Researcher: The target is a KOW domain-containing protein from Bilateria, possibly a single domain of it: LTMKFNKMVTSSRRKMMSSPLSKELRQKYNVRSMPIRKDDEVQVVRGHYKGQQVGKIVQVYRKKFVVYIERIQREKANGASVHVGIHPSKVVIVKLKIDKDRKRILDRKARSRQITDKGKHTEESVAMES

The starting minibinder is: PSEEERKELIEYLEGQLEIILEGIEEDPDYLNDPENVKAFVATIQGLIALSEDEIYKDILEAIIISMSDEQLDLFLKYNEEYVEALENQ

This is the structural model for those sequences.
């Protein structure tokens, strides 16, 4: 492998804060993960704040590589509430906020996956009975 | 093929991919040319099939995301022809 290949892929990955999609969304879009955004709805699946509740992303803090989720807060010593930073790997996106640019990225990721999928049988994993 | 033949083919295809990626970087219309697209299809699909390294899937994804709609349509056309040729022969 050349440095150019690694540089290309590494640069793209460094700028993304991606979270896995729920099973329903993965099936709907044929995409495993998406860069997380404000107004996406997520479920925390790992860590101290793990729960079944769905919360909306209120802020993406790229510098610290964390997200803030609606109603997930802690109290400081003085009684004030502050949002808890949660790493994107600890959440699953259950509902995407869709716009034109996201729809294009979803389409392109799905097409890329179809191109690399050698089994024309991804959608035919159910056995054929003939 | 033998392990040595497989390694030699991977090395050849990596060289071809490097040339193609340089072409794409230097010319925004590179993938509007059918011959360049055919070469890219054969090269990237060959590497994905022969190499265990997932990087080639990541490279393809990045390029697919960056393509114009026209370039993607052309890529998909020749990718389908490539796949059909492998299945029929």
């Amino acid at each position: 492998l050349t440095m150019k290949f690694n540089k290309m892929v590494t640069s793209s990955r460094r700028k993304m804060m991606s979270s896995p999609l729920s099973k329903e969304l993965r099936q709907k879009y044929n995409v495993r993960s998406m860069p997380i955004r404000k107004d996406d709805e997520v479920q925390v699946v790992r860590g101290h704040y793990k729960g079944q509740q769905v919360g909306k992303i209120v802020q993406v803090y790229r510098k610290k590589f964390v997200v803030y989720i609606e109603r997930i807060q802690r109290e400081k010593a003085n009684g004030a509430s502050v949002h808890v930073g949660i790493h994107p790997s600890k959440v699953v996106i259950v509902k995407l906020k869709i716009d034109k640019d996201r729809k294009r990225i979803l389409d392109r990721k799905a097409r890329s996956r179809q191109i690399t999928d050698k089994g024309k049988h991804t959608e035919e994993s159910v056995a054929m009975e003939s | 093929p033998s392990e040595e033949e497989r390694k030699e083919l991977i090395e050849y295809l990596e060289g071809q991919l490097e040339i193609i990626l340089e072409g794409i970087e230097e010319d925004p219309d590179y993938l509007n040319d059918p011959e360049n697209v055919k070469a890219f299809v054969a090269t990237i699909q060959g590497l994905i099939a022969l190499s265990e390294d997932e990087i080639y899937k990541d490279i393809l994804e990045a390029i697919i995301i960056s393509m114009s709609d026209e370039q993607l349509d052309l890529f998909l056309k020749y990718n389908e022809e490539y796949v059909e040729a492998l299945e029929n022969q």

Modeller: All structures and binding outcomes here are computed predictions, and none has been measured.

Researcher: Does F75Y in the binder favour or disfavour binding?

Modeller: It is predicted to do neither. Either ring at this helix 4 position rests against target I115, so the added hydroxyl seems to bring little. Binder Q45 and E61 lose hydrogen bonds to target I115 and S112, at no evident cost. F75 stays.

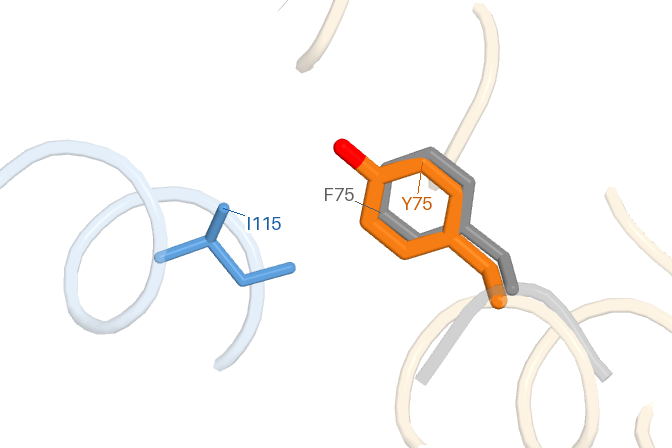
F75Y beside target I115, with the old side chain gray, the new one orange and target residues blue. These views use one predicted model apiece and draw its polar contacts as dashes; some don't hold up in repeat predictions, and the text doesn't count them.

Researcher: After L72Y, how well does the binder bind?

Modeller: Better than before, the predictions say, so this becomes the baseline. Leucine and tyrosine, in helix 4, both pack against target R108. An aromatic ring can lie along an arginine's flat, charged end, which may help. The contacts alone don't explain the gain, though: the same Q45 and E61 hydrogen bonds disappear, and binder I64 leaves target I115.

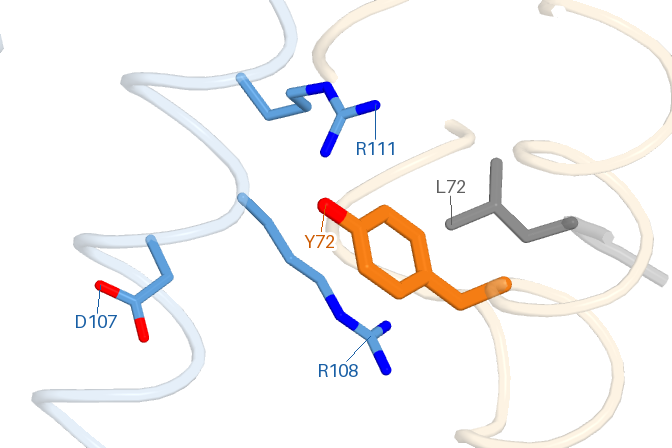
L72Y with target D107, R108 and R111.

Researcher: Does L86V improve or worsen binding?

Modeller: Neither; it looks neutral in the model. This position, late in helix 4, has no steady target contact with either side chain, so shortening it probably matters little. L86 stays.

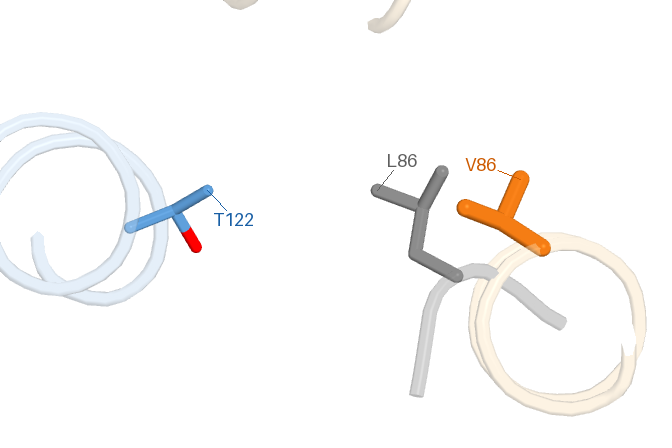
L86V with target T122.

Researcher: Is the S66D candidate an upgrade or a downgrade?

Modeller: A sideways move, as predicted. Serine at the end of helix 3 grazes target R108, while aspartate grazes R104 and R108. An acid might suit those arginines, but it forms no salt bridge, and the baseline is unchanged.

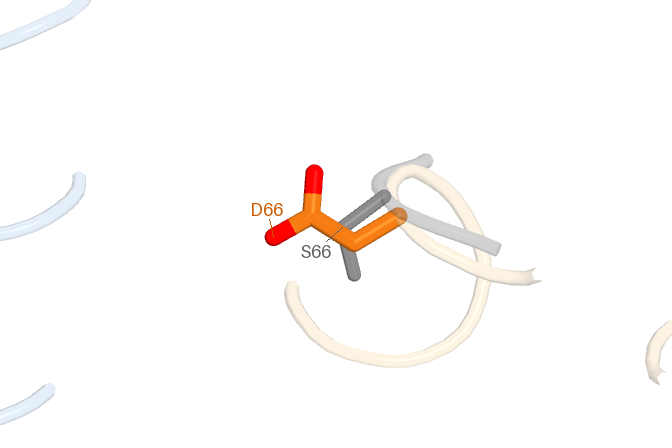
S66D, with no target residue close enough to draw.

Researcher: What does A49R do for binding?

Modeller: It has no clear predicted effect. Alanine in helix 2 has no steady contact, and the long arginine only brushes target G119, finding no charged partner. A49 stays.

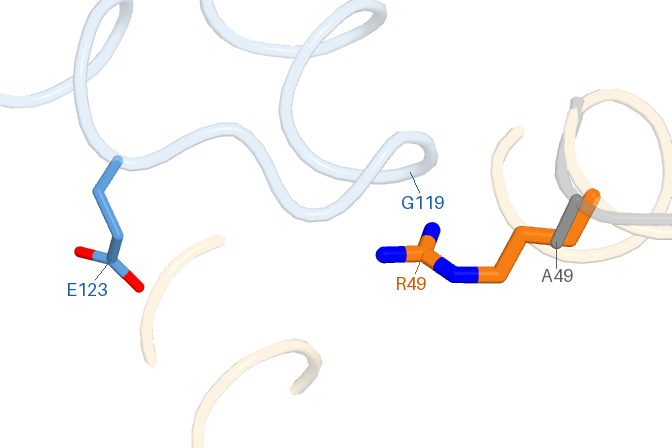
A49R with target G119 and E123.

Researcher: How does the binder fare after Y56A?

Modeller: It is expected to bind about as well as before. Tyrosine in helix 3 packs on target F5, whereas alanine just skims target L1. Binder I55 also loses target V9, while D58 gains it. Other binder residues around F5 may make the ring dispensable, but the baseline keeps Y56.

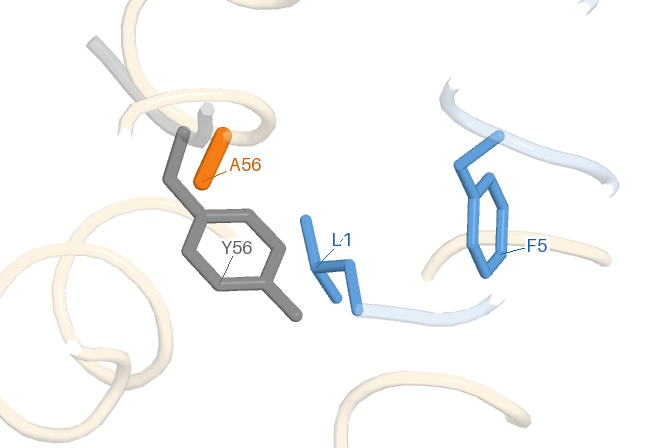
Y56A with target L1 and F5.

Researcher: Does D58K/I65F improve or worsen binding?

Modeller: It worsens predicted binding greatly, and is dropped. In baseline helix 3, D58 makes a salt bridge with target R13, while I65 packs on target K109 and hydrogen-bonds through backbone to R104 and R108. The candidate cannot be placed reliably on the target. Lysine could repel R13, and phenylalanine could crowd its site, but their effects can't be separated.

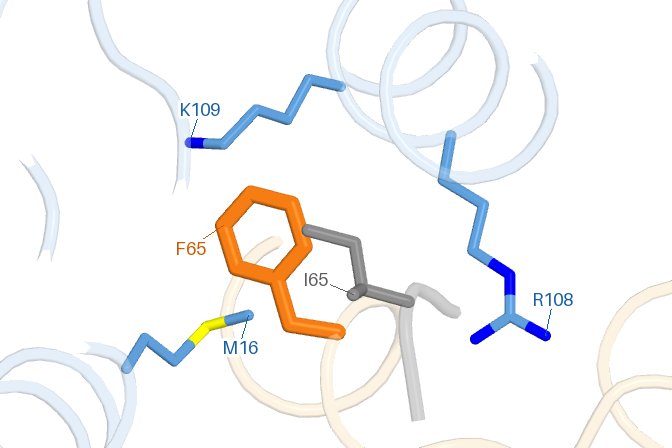
I65F with target M16, R108 and K109.

Researcher: Is K57P/I64L an upgrade or a downgrade?

Modeller: A predicted upgrade, and both mutations enter the baseline. In helix 3, proline keeps lysine's packing on target T116. Leucine keeps the backbone hydrogen bond to target R108 and the packing on S112, but no longer packs on R108. Elsewhere, binder R6 gains a salt bridge to target E123, binder P1 and L9 reach target A127 and S130, and binder F75 leaves I115. Removing a positive charge near a basic surface may help, as may a slight reseating of the binder, but neither mutation can be credited alone.

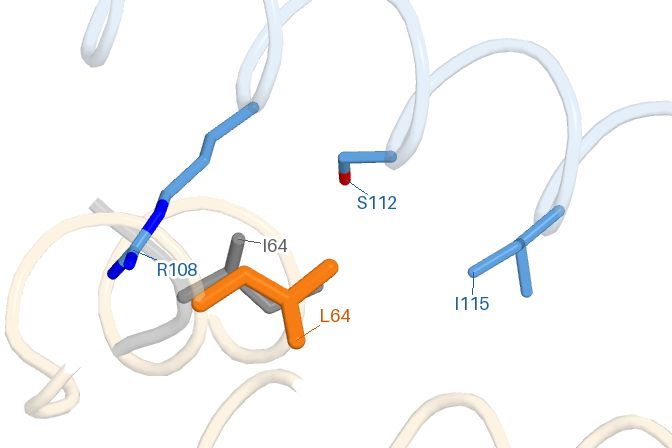
I64L with target R108, S112 and I115.

Researcher: Does E52D favour or disfavour binding?

Modeller: Neither, according to the model. This loop residue keeps its charge and has no steady target contact at either length. E52 stays.

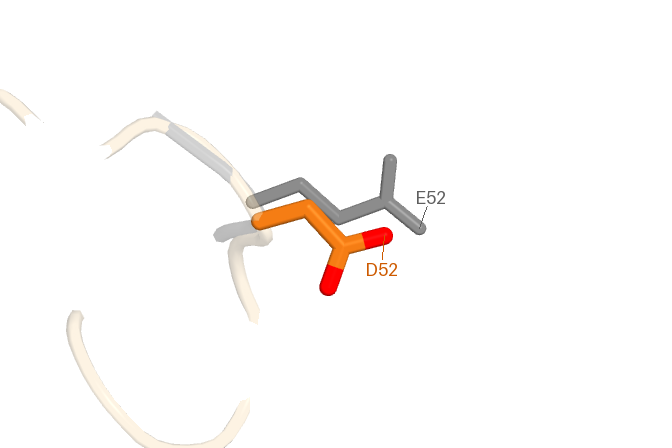
E52D, with no target residue near enough to show.

Researcher: After A49S, how well does it bind?

Modeller: The prediction is about the same, so alanine stays. In this baseline A49 packs on target V126, whereas the more polar serine only grazes target G119 and E123. The contacts of binder P1 and L9 also vanish, which suggests they contribute little.

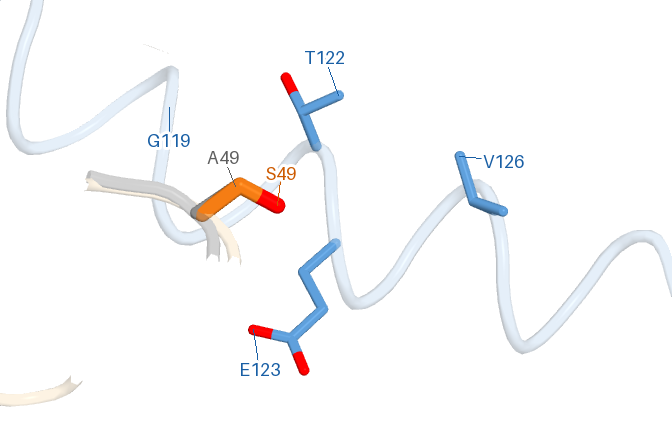
A49S with target G119, T122, E123 and V126.

Researcher: Can you tell me whether L64K improves or worsens binding?

Modeller: It is computed to be far worse, and L64 stays. Leucine packs against target S112 and makes a backbone hydrogen bond to R108; with lysine, no dependable binding arrangement emerges. Since isoleucine and leucine both fit here, the likely problem is a positive charge in a hydrophobic position close to target R108 and K109.

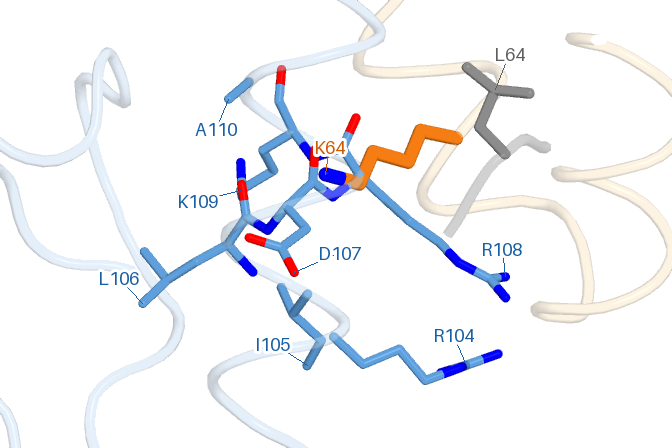
L64K laid onto the earlier design's pose, with target residues R104 through A110.

Researcher: Is E18Y an upgrade or a downgrade?

Modeller: Neither; the prediction is level. Glutamate in helix 1 packs on target L1 and F5 and forms a salt bridge with K4. Tyrosine packs on all of these, perhaps making up for the lost charge pairing. E18 stays.

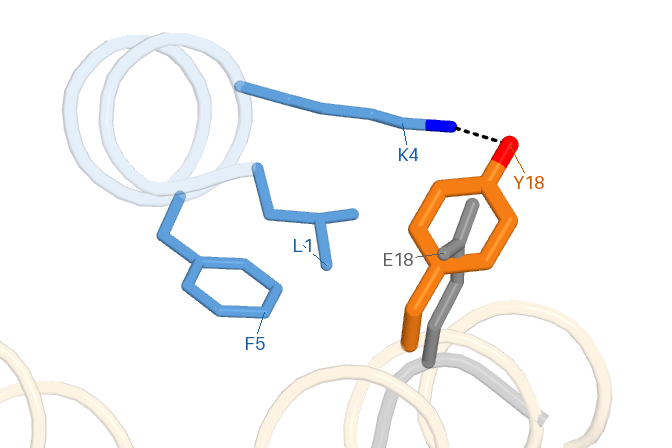
E18Y with target L1, K4 and F5.

Researcher: What effect does E22K have on binding?

Modeller: Little, in the model. Glutamate in helix 1 only brushes target K4, and lysine makes no steady contact, so the charge reversal probably has little to disrupt. Binder I65 picks up target I105, but the baseline stands.

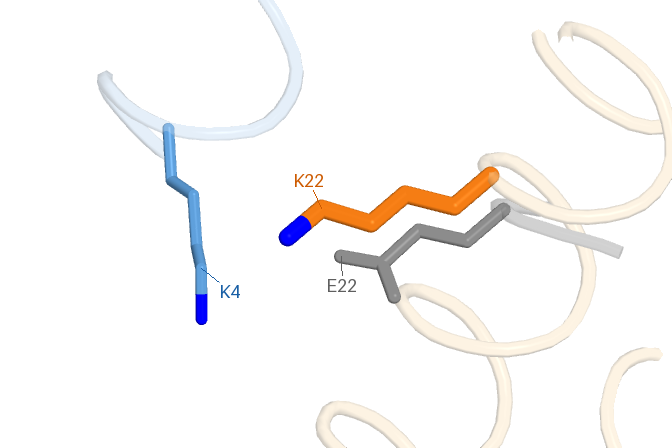
E22K with target K4.

Researcher: After P57I/Y72W, how well does the binder bind?

Modeller: Much less well, by prediction, so neither mutation is kept. Baseline P57 packs on target T116 and Y72 on target R108, but the candidate has no trustworthy pose. Isoleucine may alter the start of helix 3, or tryptophan may be too bulky beside R108. Either or both could be responsible.

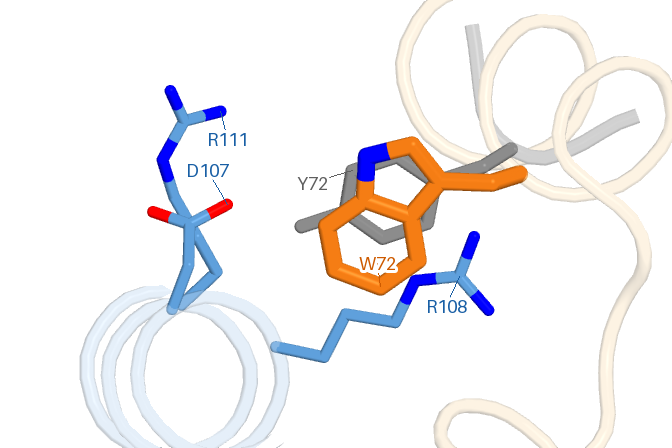
Y72W with target D107, R108 and R111.

Researcher: Does A62V improve or worsen binding?

Modeller: It improves predicted binding and joins the baseline. Alanine in helix 3 has no steady contact, whereas valine packs on target M8 and S12. Its neighbours engage too: binder E61 gains a salt bridge with target R13, I63 meets M8, and I65 meets M16. The extra methyl groups plausibly fill a gap and settle this helix against the target's N-terminal helix.

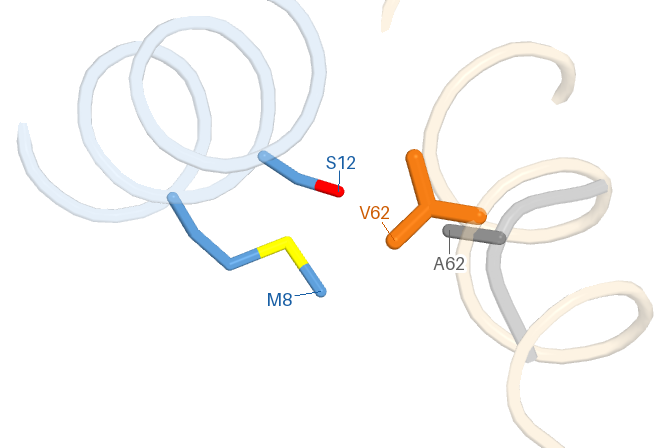
A62V with target M8 and S12.

Researcher: Is Q45S an upgrade or a downgrade?

Modeller: A sideways move in the predictions. Glutamine in helix 2 now only skims target I115 and G119, so little seems lost when serine falls short of them. Binder Y72 gains a hydrogen bond to target D107 without a clear benefit. Q45 stays.

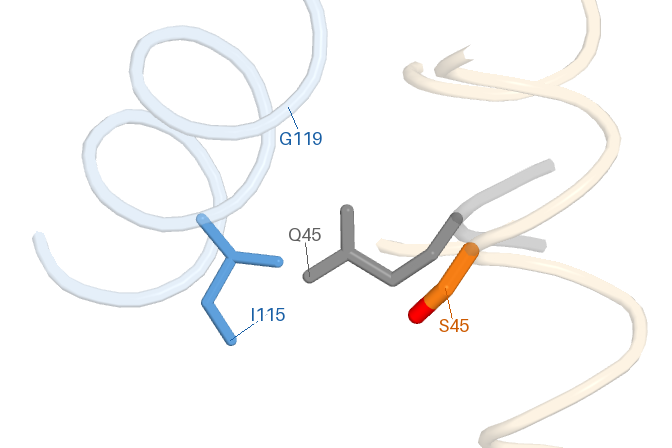
Q45S with target I115 and G119.

Researcher: On this baseline, does L86V favour or disfavour binding?

Modeller: Again it is predicted to do neither. Leucine has no steady contact and valine merely grazes target T122, consistent with a peripheral position. L86 stays.

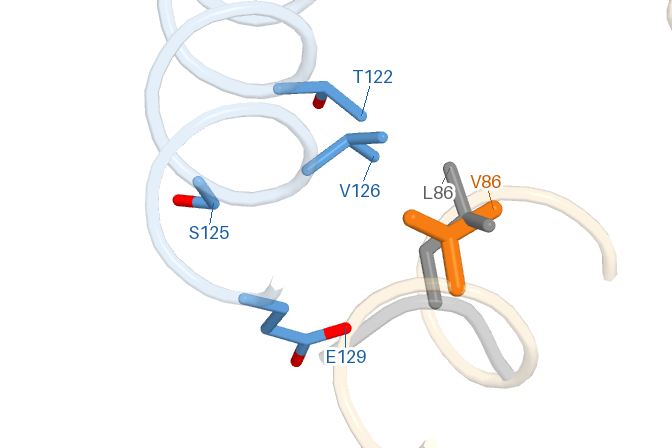
L86V with target T122, S125, V126 and E129.

Researcher: How well does the binder bind after E61H?

Modeller: Far less well, the model predicts, and E61 stays. This helix 3 glutamate forms salt bridges with target R13 and K109, packs on K109 and S112, and makes a backbone hydrogen bond to S112. With histidine, the binder finds no convincing placement. A shorter, mostly neutral ring presumably cannot replace an acid linking basic residues from both ends of the target chain.

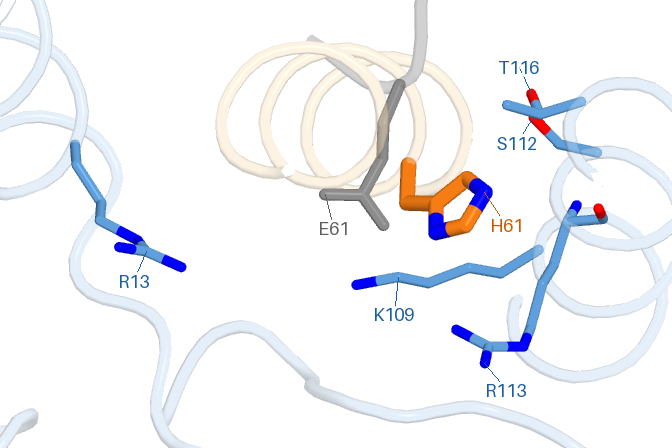
E61H with target R13, K109, S112, R113 and T116.

Researcher: Which design is best overall?

Modeller: The one carrying K57P/A62V/I64L/L72Y, which has a confidently modelled interface and is predicted to bind far better than the start: PSEEERKELIEYLEGQLEIILEGIEEDPDYLNDPENVKAFVATIQGLIALSEDEIYPDILEVILISMSDEQYDLFLKYNEEYVEALENQ

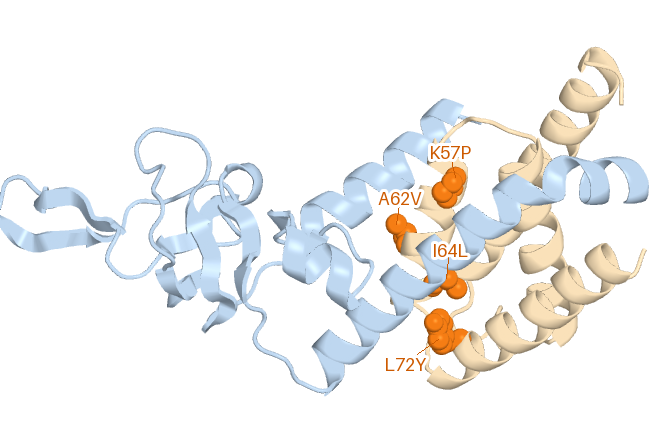
The final complex, with the target pale blue, the binder pale orange and side chains that differ from the start as orange spheres.

Researcher: What does this target want from a binder?

Modeller: The predictions favour a helix, here helix 3, that engages both the target's N-terminal helix and its basic stretch from R104 to K120. They favour acids facing the positive charges, most clearly binder E61 between target R13 and K109. Binder D58 also pairs with R13, and D69 with R104 and R108.

Around those charges, they favour hydrophobic side chains of moderate size: binder V62 against target M8 and S12, L64 against S112, and I65 against M16 and K109. Tyrosine is preferred to leucine at binder position 72, against target R108. Proline at 57 sits on target T116, though its support comes only jointly with L64. Binder L17, L21, I55 and I59 cover target F5, while L60 and F75 cover I115.

The predictions argue against lysine at 64, histidine at 61, and the pairs D58K/I65F and P57I/Y72W. Binder positions 18, 22, 45, 49, 52, 56, 66, 75 and 86 tolerate the mutations tried but gain nothing clear. Overall, the favoured binder keeps its central acids, fills small gaps with compact hydrophobic groups, and holds positive charge away from the target's basic face.